# Editing a minibinder against a plant sulfur carrier protein

The target is the molybdopterin synthase sulfur carrier subunit of Arabidopsis thaliana.

Target sequence: MDKEVTKIESDDTSSVEIKVLLFARARELTGVPDLTLKMPSGSTTQKCLDELVLKFPSLEEVRSCVVLALNEEYTTDSAIVQHRDELAIIPPISGG

Its binding site is a largely hydrophobic patch of strands and loops, bordered by glutamates. The binder is a helical protein of 90 residues.

Starting binder: GVSLALVEKVRKLIKSESEKDRKKGGELIAEGLSSGKLSDEDAMNLMFEYLVKGRGKILIRVMKEIEDDESMKIFASLYVSAVKKFMALQ

Co-folded model of the target and the binder:
């Protein structure tokens, strides 16, 4: 009679990894053109932006004015990201 | 000056069934901004036309290819303006 231990932990399907592309002032504030971000499955684009600001506090400067694009299409702050998605952070020029 | 001929050329390329032509249209927006042949307003309006046609992917692809930081910042800012205009009309 076997009782089996669960093998639920054989993969980590609760996380996704996305590529973040940083344009314009966002690239300047972070010093990189892109990075990989690991997020819980079910995370929104807003949650990804919140995590980016935790990693790079300087991004607070632009967080309220950026356009987000997911897989090359503009999106809102409530879209769900999937594994291997590409999230672009695109701020305007602030002032002249 | 700004070039009405360039605006009309890009408008034809936006409507093309060829993705290569649509990509060329986006490249001409970036080149026109750098050369002064497109005003910021004309470039933003052409980007808006890409969005209305459901062809916004072209703009991100072109933005990814702009190597000059100042040119990329201008293109990105006008893209932001175009998207915010498009979203306000939805």
């Amino acid at each position: 009679m076997d009782k089996e231990v669960t093998k639920i932990e054989s993969d980590d399907t609760s996380s996704v990894e996305i590529k973040v592309l940083l344009f314009a002032r966002a690239r300047e504030l972070t010093g990189v053109p892109d990075l990989t971000l690991k997020m819980p499955s079910g995370s929104t684009t807003q949650k990804c932006l919140d995590e980016l600001v935790l990693k790079f506090p300087s991004l607070e400067e632009v967080r309220s004015c950026v356009v987000l694009a997911l897989n090359e299409e503009y999106t809102t702050d409530s879209a769900i990201v999937q594994h291997r998605d590409e999230l672009a952070i695109i701020p305007p020029i602030s002032g002249g | 000056g700004v070039s009405l001929a360039l605006v009309e050329k890009v408008r034809k390329l936006i409507k093309s069934e060829s993705e290569k032509d649509r990509k060329k249209g986006g490249e001409l927006i970036a080149e026109g901004l750098s050369s002064g042949k497109l005003s910021d307003e004309d470039a933003m309006n052409l980007m808006f036309e890409y969005l209305v046609k459901g062809r916004g992917k072209i703009l991100i692809r072109v933005m990814k290819e702009i190597e000059d930081d100042e040119s990329m910042k201008i293109f990105a800012s006008l893209y932001v303006s175009a998207v915010k205009k498009f979203m306000a009309l939805q």

The target offers nonpolar surface at Phe23, Val67, Ala69, Tyr74 and the stretch from Ile90 to Ile93, and negative charge at Glu28, Glu72, Glu73 and Glu86. The binder meets it mainly with helices 4 and 5. All structures and outcomes here are computed predictions, with nothing measured in a laboratory. Each step edits the best design so far, called the reference, and is compared with it.

1. What does E8K/D42S do? The modelled interaction gets stronger, and this design becomes the reference. The edits remove acidic side chains from binder helices 1 and 3, but neither position has a lasting target contact before or after. A more positive binder may suit this acidic site, though the contacts offer no explanation and neither edit can be credited alone.

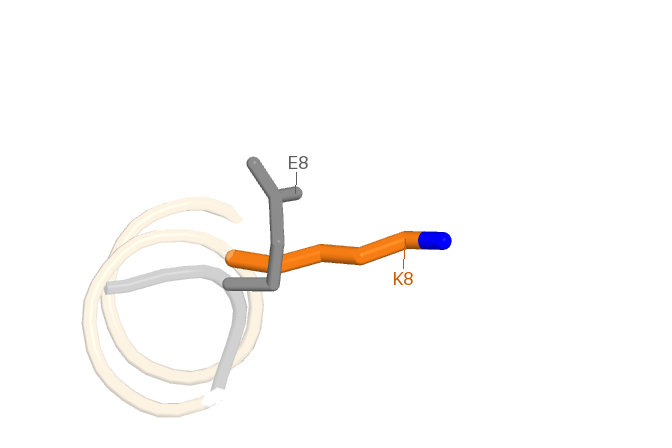
E8K, with no target residue near enough to draw; close-ups show the old side chain in gray, the new in orange and target residues in blue. Throughout, dashed lines are the polar contacts of just the one model drawn; the description keeps to bonds found in a majority of the models.

2. Does I74L make a difference? It is predicted to be tolerated, without benefit, so the reference stays. Isoleucine and leucine at this spot on helix 5 both merely graze the target's Ile93, which probably leaves their different branching little to act on.

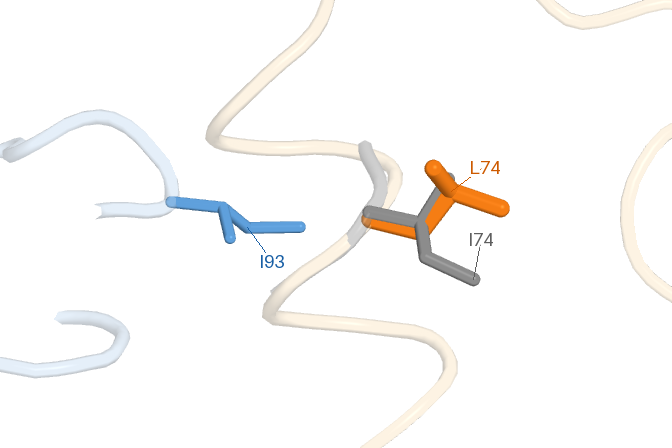
I74L beside the target's Ile93.

3. How does I60V/K84R fare? It is level by the score and is not kept. On helix 4, the shorter Val60 still meets the target's Glu72 but no longer its Ala69. On helix 5, Arg84 repeats the lysine's hydrogen bond to the backbone of target Cys65, while giving up contact with target Val67.

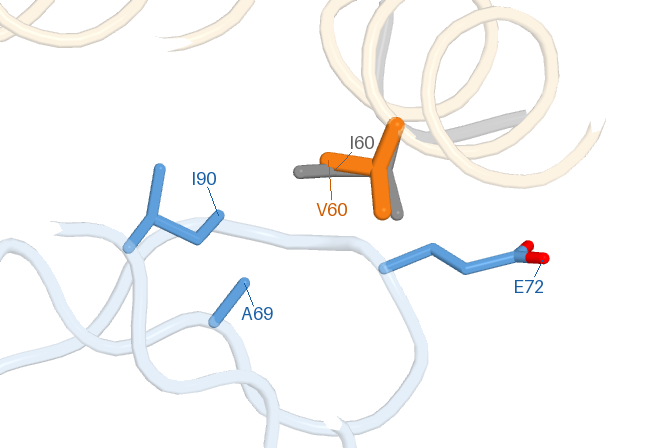
I60V with target residues Ala69, Glu72 and Ile90.

4. What follows from F86I? The edit is predicted to be advantageous and joins the reference. The binder's Phe86, late in helix 5, rests against the target's Tyr74, whereas isoleucine only brushes it in this model. An aromatic ring seems unnecessary here, although reduced contact does not itself explain the gain.

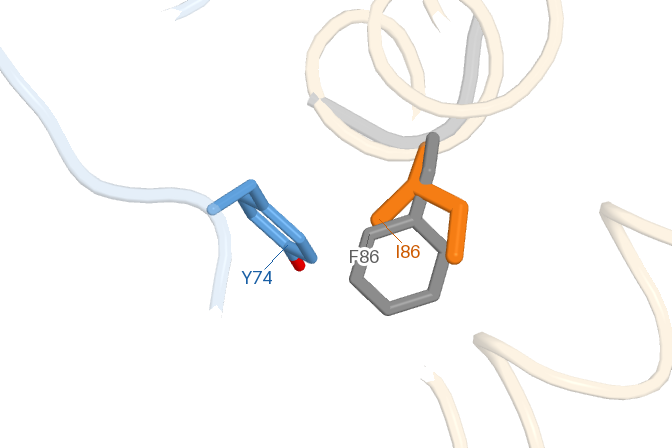
F86I next to the target's Tyr74.

5. And V83M, a turn earlier on that helix? The modelled interaction gets weaker, so valine stays. Both side chains touch the target's Val67 and Tyr74. With methionine, however, binder Leu51 loses target Tyr74, and binder Ser77 loses both its contact with target Pro92 and its hydrogen bond to the backbone of target Ile93. The longer side chain may disturb how the binder sits.

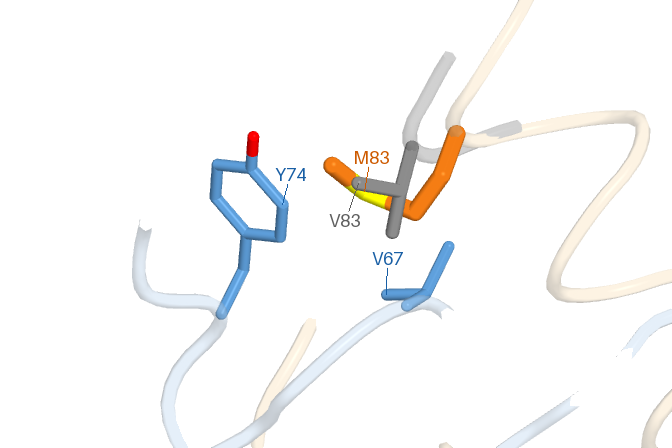
V83M with the target's Val67 and Tyr74.

6. What happens with I60V/I74V? The prediction hardly moves, and the reference stands. Each edit trims one carbon. Binder Val60 again gives up the target's Ala69 while keeping its Glu72, and binder Val74 stays at the fringe of target Ile93. Neither carbon appears essential.

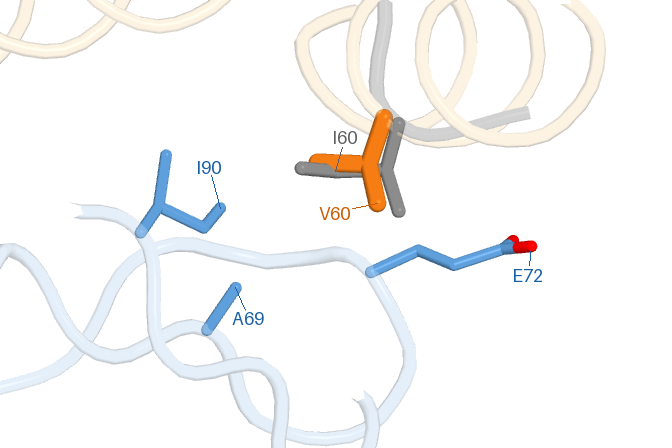
I60V near Ala69, Glu72 and Ile90 of the target.

7. Does G56R/I74A shift the balance? The modelled interaction is about as strong as before, and neither edit is kept. The binder's Gly56 on helix 4 scarcely reaches target Glu72, while arginine lies against target Glu73 and forms a salt bridge with it. Binder Ala74 remains marginal to target Ile93. A plausible new charge pair need not improve a design.

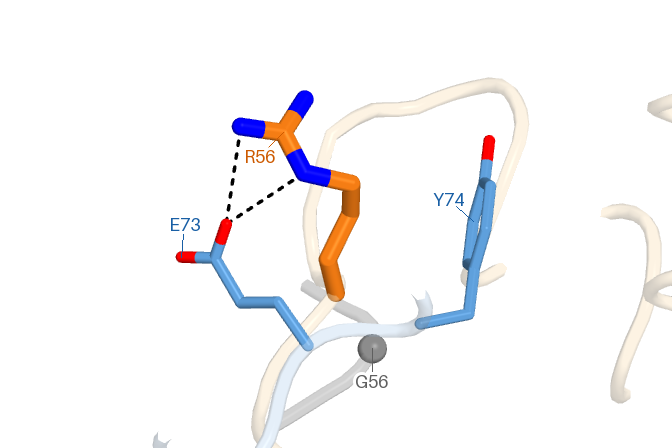
G56R with the target's Glu73 and Tyr74.

8. What does I60V do alone? It is predicted to be tolerated, leaving the reference unchanged. Valine once more retains the target's Glu72 and loses its Ala69. With no second edit to mask an effect, this suggests that the lost contact contributes little.

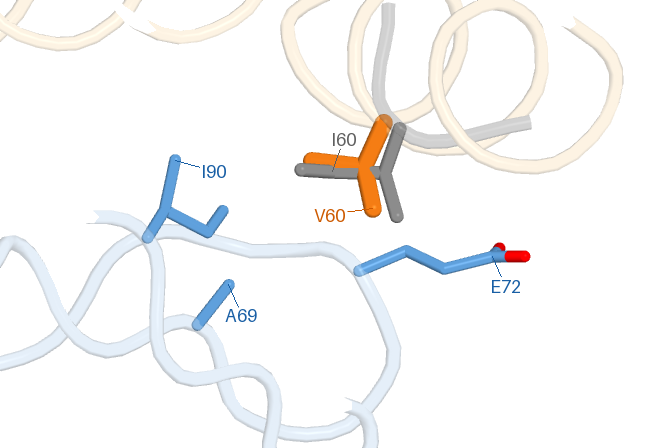
I60V facing target residues Ala69, Glu72 and Ile90.

9. How about K73I/A76D, both on helix 5? The pair ties with the reference by the score and is set aside. Replacing binder Lys73 removes a salt bridge to target Glu28, and the isoleucine leans on the target's Ala24 and Ile93. Binder Asp76 presses against target Ala24 and Ile90, which alanine only skimmed. Added packing might offset the lost charge pair, or both changes may matter little.

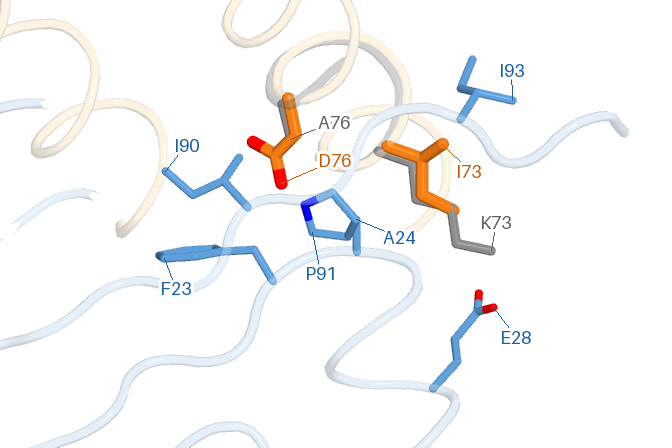
K73I/A76D among target residues including Ala24, Glu28, Ile90 and Ile93.

10. What comes of K57M/V80F? It is predicted to be severely damaging and is discarded. In the reference, binder Lys57 on helix 4 lies along the target's Glu72 and Glu73, and binder Val80 on helix 5 nestles among its Val67, Ile90 and Pro92. The edited binder cannot be placed reliably, so its contacts are unknown. A ring may be too large for the valine's space, but losing a positive charge beside two glutamates could also contribute.

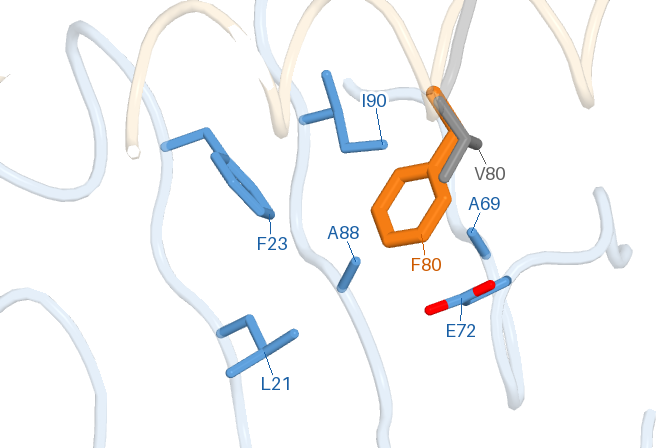
V80F, with the old binder overlaid on the new pose, near target residues including Phe23, Ala69 and Ile90.

11. Where does K23L/K84R land? It is slightly superior by the score and becomes the reference. Binder position 23, on helix 2, has no persistent target contact with either side chain. Binder Lys84 by now only grazes the target's Cys65, whereas arginine hydrogen-bonds to its backbone. Restoring that bond may help, which would fit the absence of a gain in step 3, where lysine already makes it. Still, neither edit is tested alone.

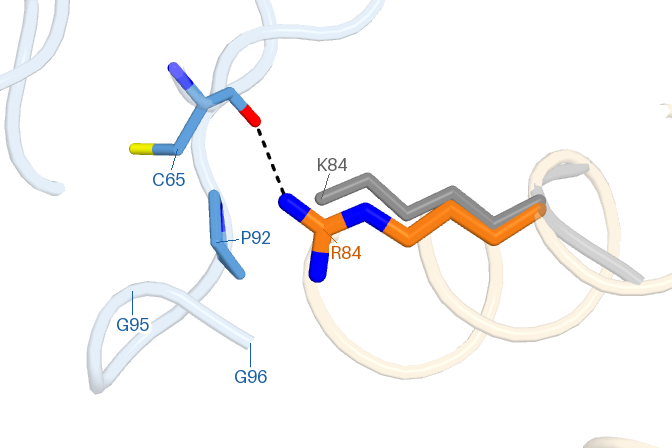
K84R with the target's Cys65, Pro92, Gly95 and Gly96.

12. What is the effect of K73A/I74V? The modelled interaction holds steady, and so does the reference. Binder Ala73 forfeits the salt bridge to target Glu28 and most of the lysine's contact with target Ala24 and Ile93, while binder Val74 stays peripheral. Together with step 9, this suggests that the bridge is dispensable, although both variants gain a possibly compensating hydrogen bond from binder Gln90 to target Tyr74.

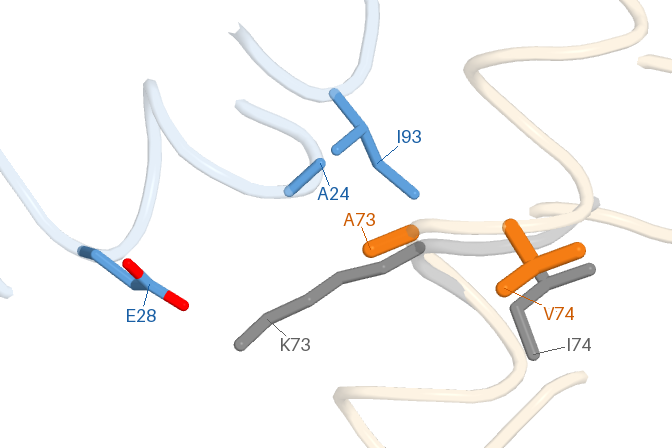
K73A/I74V beside target residues Ala24, Glu28 and Ile93.

13. How does V83L compare? It is inferior by the score and is dropped. Leucine keeps the valine's partners, target Val67 and Tyr74, but the binder's Leu51, Ile60 and Lys73 lose contact with the target's Tyr74, Ala69 and Ile93, respectively. As with methionine, extra bulk appears to cost contacts elsewhere, so being hydrophobic is probably not enough here.

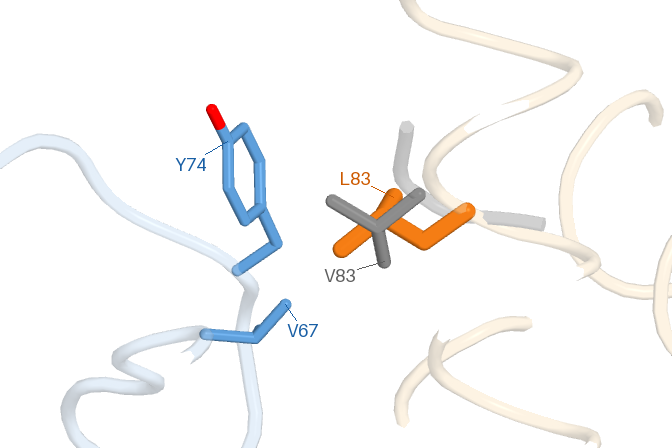
V83L against the target's Val67 and Tyr74.

14. What about K57Y? The edit is predicted to be tolerated but is not adopted. Tyrosine keeps the lysine's contact with target Glu72 and loses the one with target Glu73. The positive charge thus seems optional, which points suspicion toward V80F in step 10 without proving it responsible.

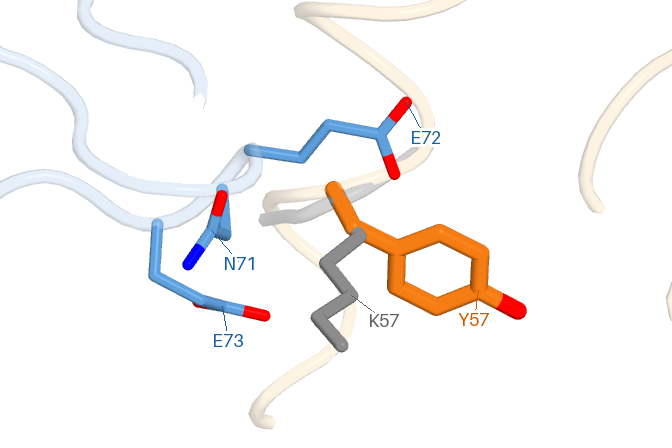
K57Y with target residues Asn71, Glu72 and Glu73.

15. Does S77D/V80I alter the picture? The modelled interaction is essentially unchanged, and the reference remains. Binder Asp77 preserves the serine's hydrogen bond to the backbone of target Ile93 but loses target Pro92. Binder Ile80 keeps the valine's partners and adds target Pro91. There seems to be room for one more carbon here, at least in this pairing.

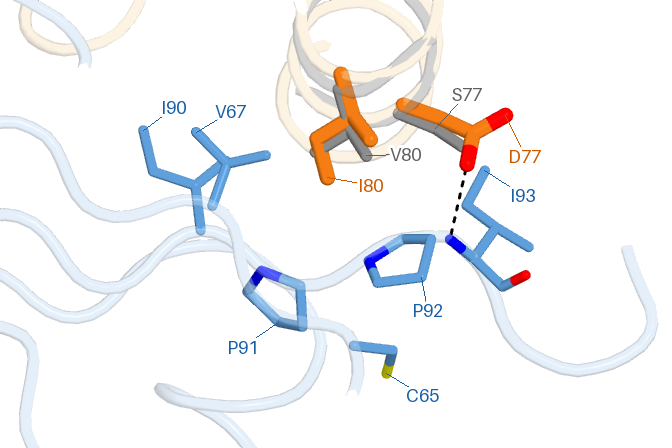
S77D/V80I with the target's Cys65, Val67 and Ile90 through Ile93.

16. What does I86V bring? It is even by the score, so isoleucine stays. In the current reference, binder Ile86 does rest on the target's Tyr74, and valine does likewise. Either branched side chain appears adequate beside that ring.

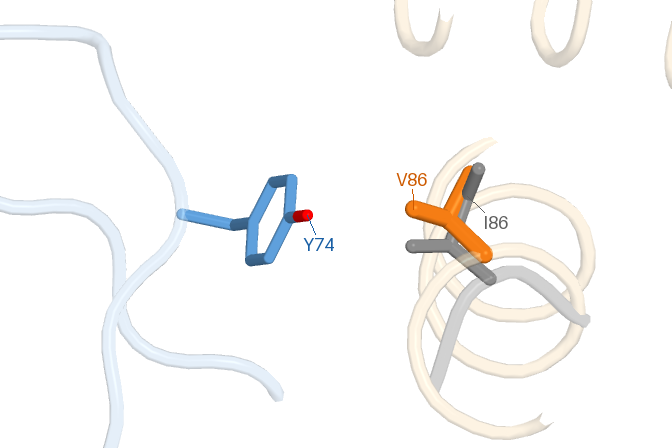
I86V alongside the target's Tyr74.

17. How does the design respond to I60F? The edit is predicted to be neutral and is not carried forward. Phenylalanine keeps the target's Ala69 and Glu72 and also reaches its Leu21, Phe23, Ala88 and Ile90. Meanwhile, binder Lys64 loses contact with target Leu21 and its salt bridges to target Glu72 and Glu86. Wider hydrophobic packing and lost charge pairs may cancel.

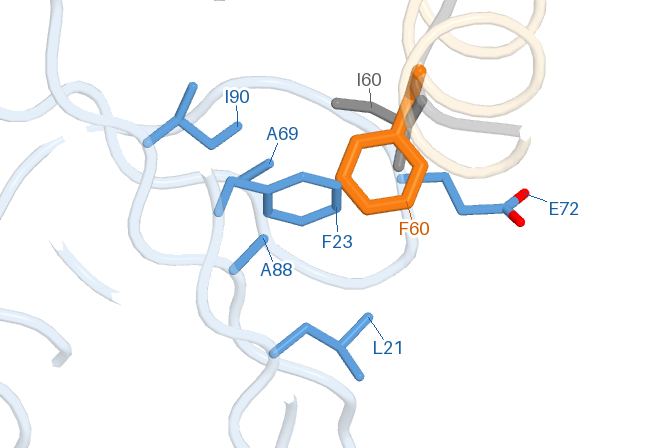
I60F amid the target's Leu21, Phe23, Ala69, Glu72, Ala88 and Ile90.

The best design overall is the reference from step 11, carrying E8K/K23L/D42S/K84R/F86I. Its modelled interaction is far stronger than the starting binder's, and its interface is predicted with confidence.

Final binder: GVSLALVKKVRKLIKSESEKDRLKGGELIAEGLSSGKLSDESAMNLMFEYLVKGRGKILIRVMKEIEDDESMKIFASLYVSAVRKIMALQ

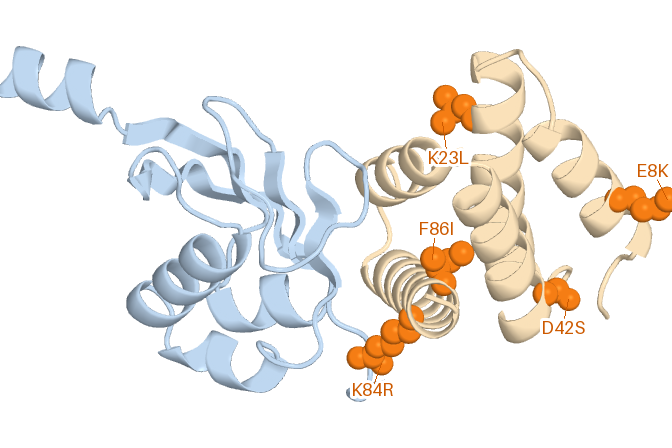
The whole final complex, with the target in pale blue, the binder in pale orange and side chains that differ from the start as orange spheres.

What, then, does this target want? The predictions favor a closely fitted hydrophobic face. The binder's Val80 and Val83 cover the target's Val67, Tyr74, Ile90 and Pro92, supported by binder Leu51, Met63, Met72, Tyr79 and Met87, which no step varies. Isoleucine is favored over phenylalanine at binder position 86, where valine serves about as well, and position 60 accepts valine, isoleucine or phenylalanine.

Around that face, the favored design hydrogen-bonds to the target's backbone through its Ser77 and Arg84, and pairs its Lys64 and Lys73 with glutamates. Greater overall positive charge may help, although the individual charges at binder positions 57 and 73 appear replaceable, and position 74 seems indifferent among the aliphatic residues tried. What the predictions disfavor is bulk at the binder's central valines: methionine or leucine at position 83 and, less certainly, an aromatic ring at position 80.